Biochemist: What surface does this nanobody cover on its target, Coenzyme PQQ synthesis D from Gloeothece?

Structural biologist: It spans helices, neighbouring strands and loops, with a mix of hydrophobic side chains, charged groups and exposed backbone. Both the structures and the binding outcomes here are computed, not measured.

Biochemist: The target sequence is: MLFKFRSDIKLYKFEDLGIVLDETKETCYILNQTATWLLSMMSEFVTLEDLSTLAKQKYQTETKDNIFFEIQEIMRYLSERNIIEVKFCGD

The starting nanobody, our first baseline, is: QVQLQESGGGLVQAGGSLRLSCAASGTDLSSYTVGWYRQAPGKEREFVATISRFLANDYADSVKGRFTISRDNAKNTVYLQMNSLKPEDTAVYYCAVSSTPAVIQPGEFDYWGQGTQVTVSS

The two are predicted to dock like this:
């Protein structure tokens, strides 16, 4: 499963936080620094494993499994709000 | 039943410090993102700080460098250490929990405490 930030919506960074404006839905999301950083890592299609590896380096945590589940929850939130594109293998 | 109880508020002189506590019952806070929000009279509820399970903490610009959020999972409690307090920090402070570690919007938080008053005199 691959993930990418939608190229047709805008991310505005303000210090550590992000504002996502989706003009097609007239909605605005205010994201924390971790979610904002993850979106900036998804300029191309990436895997959850790639994101988890990058996050482990950024947050210097001892276990990848703890990060993996928390990142998975962030990715689920972003997907449910249609902020990211999801692509299955064989597409 | 998830219940959150804030404590540690009070009256303090400008430049002083307070430590707020948020104790939970009916759930394990280590499974949640926990946030502190505040509401001054006549104003909307405002983001102060959040602590994730394993990732970064977030702070409002107005409190960055002065406030520190922390958690003690053994005590099922989250803290907000407030230093260098200013009169504009006067508000009712609320703790809240969310299963979603992505946002700071209050609408994404599922359970809220009753609040604790912080008053900073000049």
């Amino acid at each position: 499963m691959l993930f990418k930030f939608r190229s047709d919506i805008k991310l505005y960074k303000f210090e550590d936080l992000g504002i996502v404006l989706d003009e097609t839905k007239e909605t605005c999301y205010i994201l924390n620094q971790t979610a904002t950083w993850l979106l900036s890592m998804m300029s191309e299609f990436v895997t959850l494993e790639d994101l988890s590896t990058l996050a482990k380096q950024k947050y210097q945590t001892e276990t990848k499994d703890n990060i993996f589940f928390e990142i998975q929850e962030i990715m689920r939130y972003l997907s449910e709000r249609n902020i990211i594109e999801v692509k299955f293998c064989g597409d | 039943q998830v219940q959150l109880q804030e404590s540690g508020g009070g009256l303090v002189q400008a430049g002083g410090s307070l430590r707020l506590s948020c104790a939970a019952s009916g759930t394990d806070l280590s499974s949640y993102t926990v946030g502190w929000y505040r509401q001054a009279p006549g104003k909307e509820r405002e983001f102060v700080a959040t602590i994730s399970r394993f990732l970064a903490n977030d702070y409002a610009d107005s409190v960055k460098g002065r406030f520190t959020i922390s958690r003690d999972n053994a005590k099922n409690t989250v803290y907000l250490q407030m230093n260098s307090l200013k009169p504009e920090d006067t508000a009712v402070y609320y703790c809240a929990v969310s299963s979603t570690p992505a946002v700071i919007q209050p609408g994404e938080f599922d359970y809220w405490g009753q609040g604790t008053q912080v008053t900073v005199s000049s």

Numbering is sequential along each chain, with no antibody scheme. Take I104V, in the binder's CDR3. Ile104 packs on target Leu17, Ile30 and Asn32 and makes a backbone hydrogen bond with Ile30. Which binds more strongly, mutant or baseline?

Structural biologist: The baseline, by prediction. Valine keeps those neighbours but loses the hydrogen bond, and binder Ala102 leaves target Ile74. The shorter side chain may seat the loop less well.

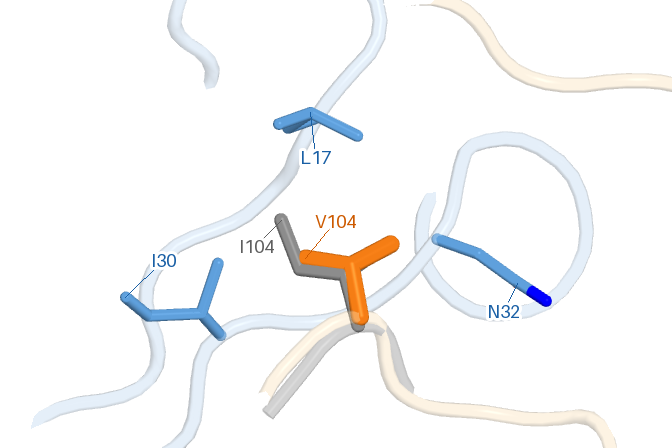
I104V beside target Leu17, Ile30 and Asn32, with the old side chain gray, the new one orange and target residues blue. Throughout, dashed lines are the polar contacts of just the one model drawn; a bond that most other predictions lack is treated as absent in the text.

Biochemist: Consider L55Q, D58Q and E108I together. In CDR2, Leu55 packs on target Thr34, Tyr59, Ile67 and Glu70, while Asp58 touches Leu17, Asn32 and Gln33, hydrogen-bonding to Gln33's backbone. Glu108, in CDR3, lies against target Tyr77 and salt-bridges Arg81. Does binding strengthen or weaken?

Structural biologist: It is predicted to weaken greatly, with no reliable pose. Lost hydrophobic packing and a lost salt bridge could both contribute.

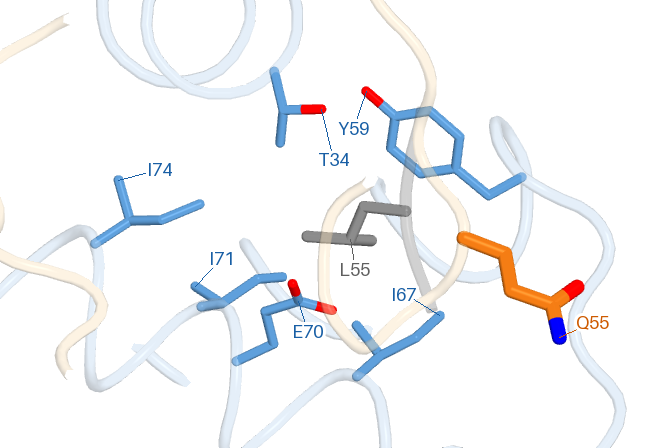
L55Q, laid onto the baseline's pose, near target Thr34, Tyr59, Ile67 and Glu70.

Biochemist: What would you anticipate from D58F alone, replacing the aspartate that bonds to target Gln33?

Structural biologist: A large predicted decline, and the model cannot place the mutant confidently. Phenylalanine is bulky and its ring cannot supply that hydrogen bond.

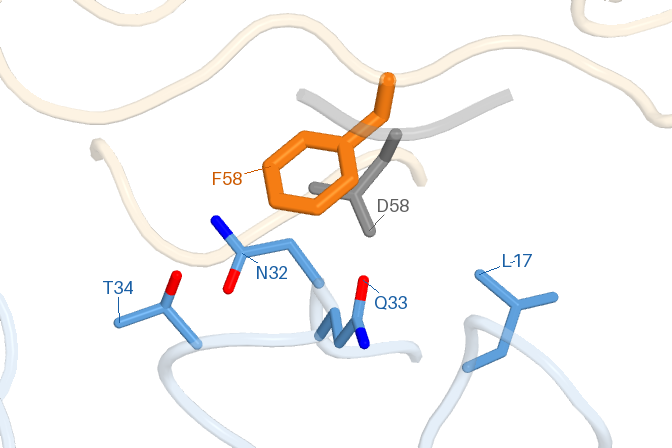
D58F near target Leu17, Asn32, Gln33 and Thr34.

Biochemist: How does D58Q alone, at that same contact, rank against the baseline?

Structural biologist: The baseline is predicted to bind more strongly. Glutamine bonds to the backbone of target Asp16 and Gln33, but leaves Leu17. Binder Ala56 and Asn57 lose Gln33, and binder Asp61 nears the like-charged target Asp16. The extra length probably displaces the neighbouring residues.

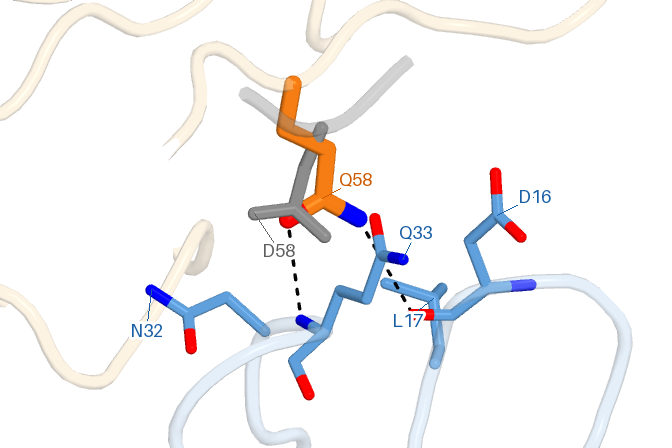
D58Q with target Asp16, Leu17, Asn32 and Gln33.

Biochemist: Do T33V, L55G and I104T together strengthen or weaken binding? Thr33, in CDR1, has no steady contact; Leu55 touches target Tyr59 and Ile67, and Ile104 touches Leu17 and Ile30.

Structural biologist: The prediction is weaker binding, with an uncertain pose. Two hydrophobic contacts are cut back at once, a plausible cause, though no change is isolated.

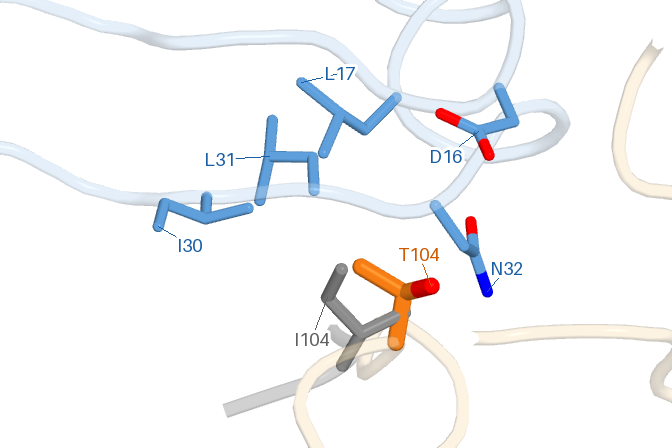
I104T near target Leu17, Ile30 and Asn32.

Biochemist: What do you expect from F54R, T100Y and I104M? Phe54, in CDR2, touches target Asn66, and its backbone bonds to Glu70. In CDR3, Thr100 rests on target Tyr77, and Ile104 on Leu17 and Ile30.

Structural biologist: A steep decline in computed binding. Without a dependable pose, I can't separate the effects of new charge, added bulk and altered shape.

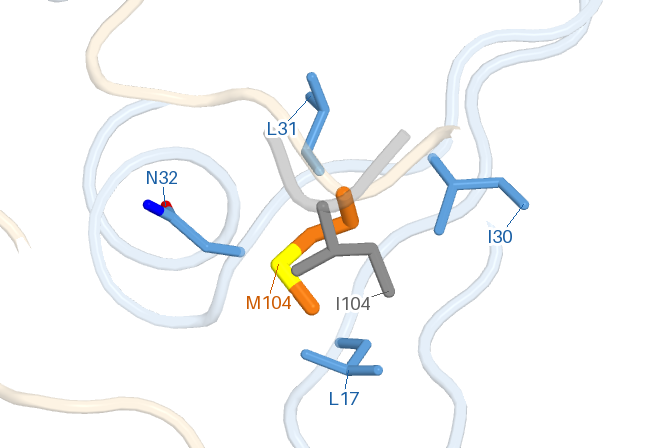
I104M near target Leu17, Ile30, Leu31 and Asn32.

Biochemist: Rank D58S, T100E and A102T against the baseline. Asp58 bonds to target Gln33 and Thr100 touches Tyr77. Ala102 packs on target Ile74 and Tyr77 and pairs backbones with Asn32.

Structural biologist: The baseline comes out stronger in the prediction, and the mutant's placement is unclear. Threonine may crowd alanine's space, but either other change could be responsible.

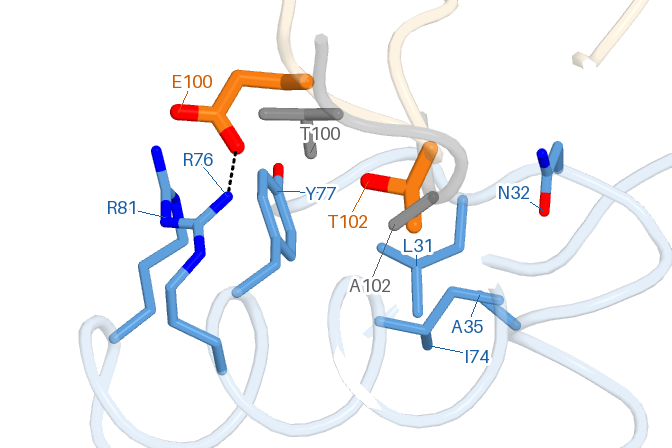
A102T and T100E near target Asn32, Ile74, Tyr77 and Arg81.

Biochemist: Glu108 pairs with target Arg81 and touches Tyr77. Is E108R expected to strengthen or weaken binding?

Structural biologist: To weaken it sharply, and no trustworthy pose emerges. The change would replace a salt bridge with two facing positive charges.

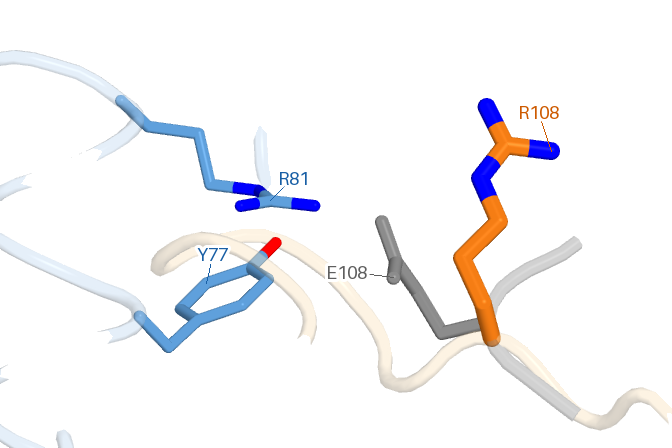
E108R, laid onto the baseline's pose, with target Tyr77 and Arg81.

Biochemist: What would F54W, L55T and A56V do? These CDR2 neighbours touch target Asn66, Ile67 and Gln33 respectively, among others.

Structural biologist: I'd expect a large decline, and the model settles on no convincing pose. Enlarging two side chains while shrinking the leucine between them may spoil the loop's fit.

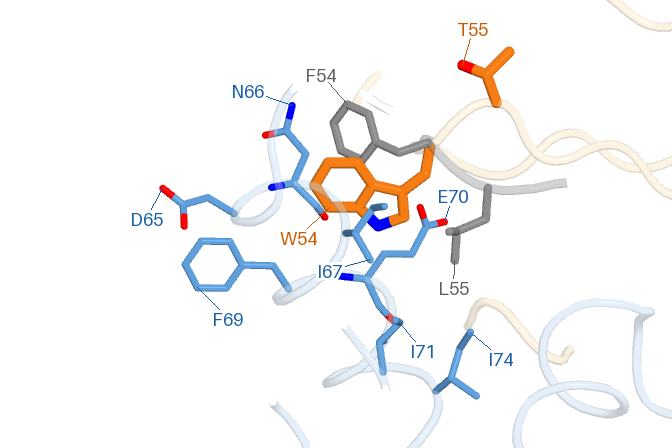
F54W and L55T, laid onto the baseline's pose, near target Asn66, Ile67, Phe69 and Glu70.

Biochemist: Which is stronger, the baseline or L55P with S99D and P101A? Leu55 packs around target Ile67. In CDR3, Ser99 grazes target Glu73, while Pro101 touches Glu70, Glu73 and Ile74 and its backbone bonds to Asn32.

Structural biologist: The baseline, as modelled. Pro55 retains only target Tyr59, Ala101 keeps Asn32 and Ile74, and Asp99 still grazes Glu73. Binder Phe54 shifts from target Asn66 to Thr34 and Tyr59, and binder Ile104 loses its backbone bond. Thinner packing on the helix is a likely cost.

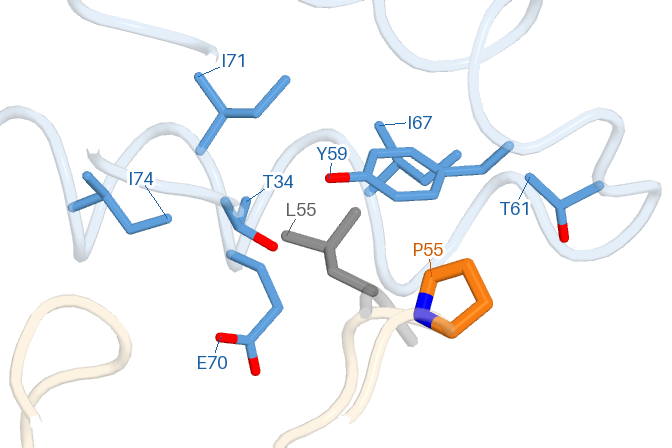
L55P near target Thr34, Tyr59, Ile67 and Glu70.

Biochemist: Ser52, in CDR2, only brushes target Glu70. Does S52P strengthen or weaken binding?

Structural biologist: It is predicted to strengthen it, so this mutant becomes the baseline. Proline also only brushes Glu70, so its contacts don't explain the gain. Its ring restricts the backbone and may hold CDR2 in a suitable shape.

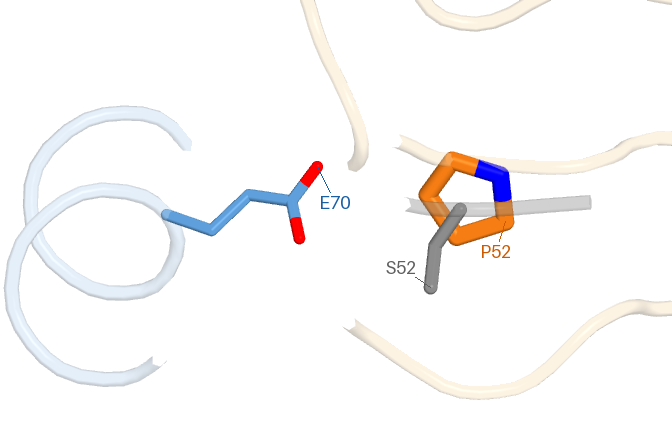
S52P beside target Glu70.

Biochemist: On that baseline, Asp58 touches target Asn32 and bonds to Gln33. What do you anticipate from D58Y?

Structural biologist: A large predicted decline, with no reliable placement. Considering the phenylalanine and glutamine mutants too, this site seems to suit a short, polar hydrogen-bond acceptor.

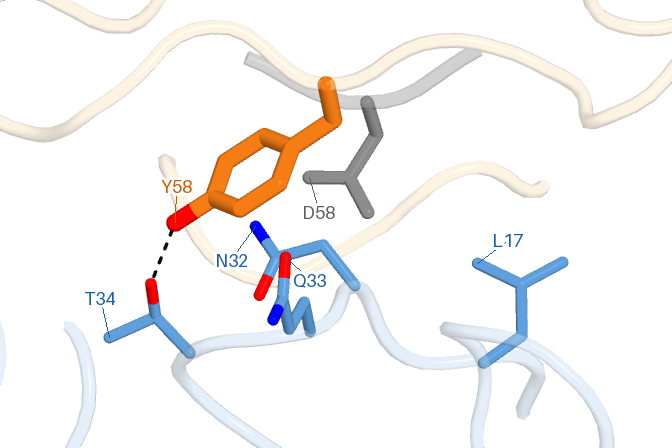
D58Y near target Leu17, Asn32, Gln33 and Thr34.

Biochemist: Glu108 now hydrogen-bonds to target Tyr77 as well as pairing with Arg81. How does E108W rank?

Structural biologist: The baseline is predicted to be far stronger, and the mutant's pose is unresolved. Tryptophan can stack against arginine in principle, but every replacement here removes the negative charge, which is probably what matters.

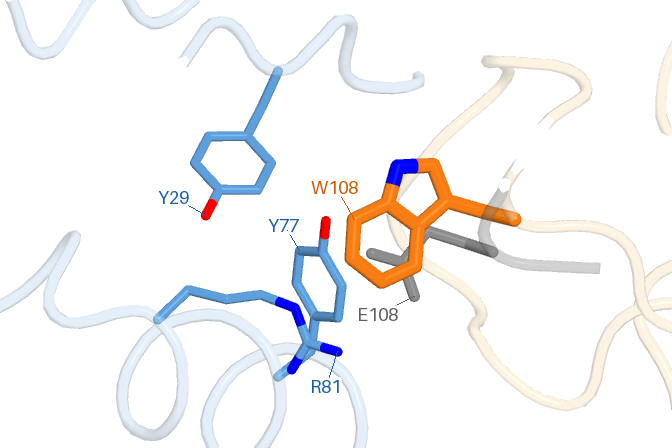
E108W near target Tyr29, Tyr77 and Arg81.

Biochemist: Ala102 sits against target Ile74 and Tyr77, with a backbone bond to Asn32. Does A102F strengthen or weaken binding?

Structural biologist: Modelled binding weakens greatly. Phenylalanine keeps those contacts, but binder Pro101 leaves target Ile74, and binder Arg53 and Leu55 lose backbone bonds to Glu70. The ring may wedge the surfaces apart.

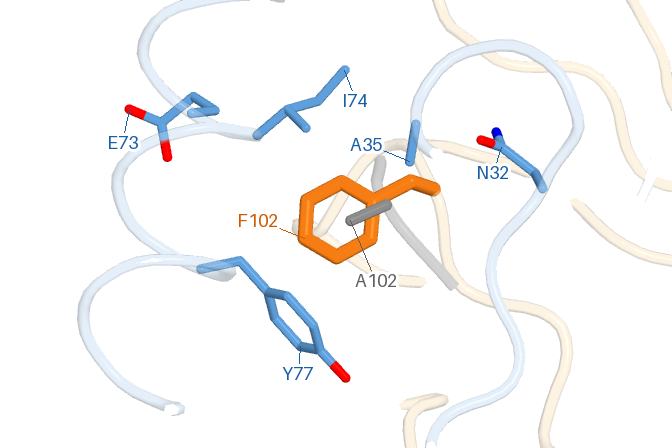
A102F with target Asn32, Ala35, Ile74 and Tyr77.

Biochemist: What about F54M, L55I and I104S? Phe54 and Leu55 pack around target Asn66 and Ile67, both bonding to Glu70 through their backbones; Ile104 covers target Leu17 and Ile30.

Structural biologist: A large decline is predicted, and the docking is uncertain. Serine gives up most of isoleucine's hydrophobic surface, though the CDR2 changes may contribute too.

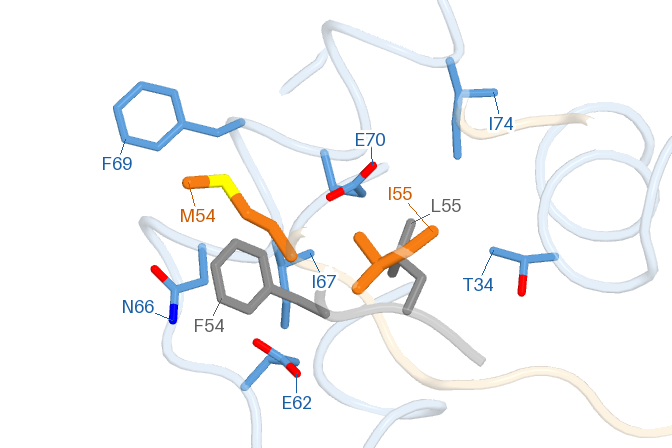
L55I and F54M near target Asn66, Ile67, Phe69 and Glu70.

Biochemist: Rank S31R, T100S and D110E against the baseline. Thr100 rests on target Tyr77; Ser31 in CDR1 and Asp110 in CDR3 have no steady contact.

Structural biologist: The mutant appears stronger in the prediction and becomes the baseline. Ser100 still touches Tyr77, and Arg31 and Glu110 make no steady contact. Binder Ile104 gains target Leu31, while binder residues 53 to 55 lose their backbone bonds to Glu70. The loops may settle differently, but no single change can take the credit.

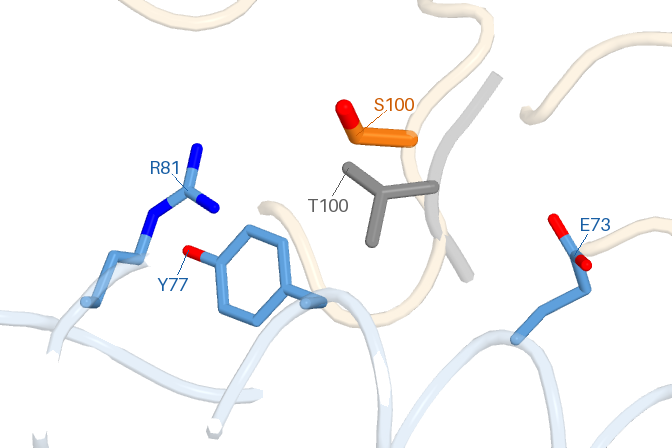
T100S near target Glu73, Tyr77 and Arg81.

Biochemist: Pro52 has only a glancing contact with target Glu70. Does P52A strengthen or weaken binding?

Structural biologist: It is predicted to weaken it greatly. Alanine likewise just grazes Glu70, binder Phe54 and Leu55 regain their backbone bonds to it, and binder Ala56 gains target Tyr59. Those contacts don't explain the loss. Since proline outranks both serine and alanine, I infer that backbone restraint helps.

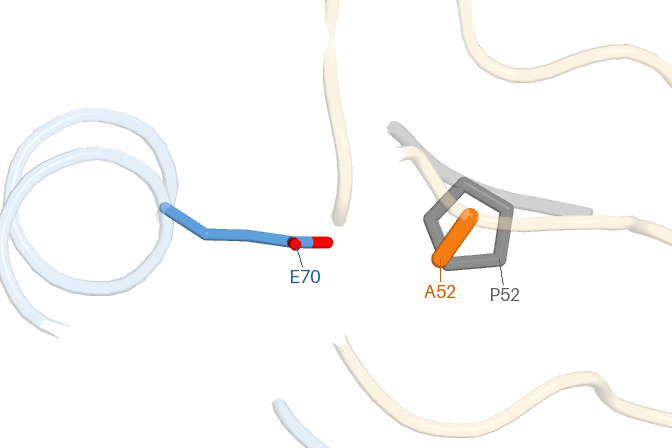
P52A beside target Glu70.

Biochemist: Which design is best overall?

Structural biologist: The one carrying S31R, S52P, T100S and D110E. Its predicted binding is far better than the start's, with a confidently modelled interface.

Its sequence is: QVQLQESGGGLVQAGGSLRLSCAASGTDLSRYTVGWYRQAPGKEREFVATIPRFLANDYADSVKGRFTISRDNAKNTVYLQMNSLKPEDTAVYYCAVSSSPAVIQPGEFEYWGQGTQVTVSS

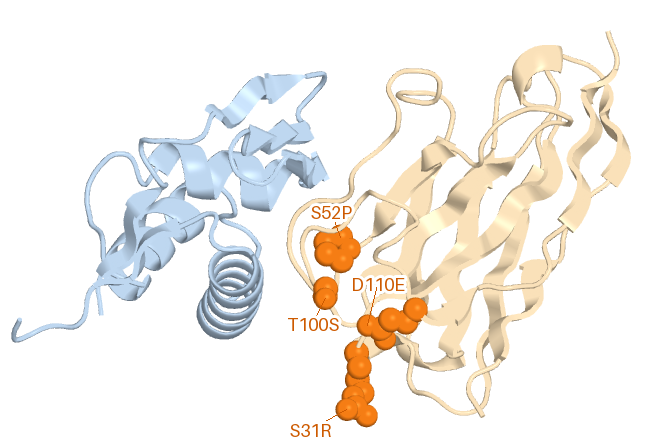
The final complex, with the target pale blue, the binder pale orange and the side chains that differ from the start as orange spheres.

Biochemist: So what does this target want from a binder?

Structural biologist: In CDR2, the predictions favor proline at 52, probably for shape, and a short aspartate at 58 to bond with target Gln33's backbone. Phe54 and Leu55 cover target Asn66, Ile67, Phe69 and Glu70, though they are only ever changed in combinations, so their individual importance is less certain.

In CDR3, the predictions favor compact residues against target Tyr77, especially alanine at 102, whose backbone pairs with Asn32. They also favor isoleucine at 104 over target Leu17, Ile30 and Leu31, and glutamate at 108 facing Arg81.

They disfavor aromatic rings at binder positions 58, 102 and 108, a positive charge at 108, and shortening Ile104. Extra hydrogen bonds alone are no guarantee of better predicted binding; the fit of the whole loop seems to matter more.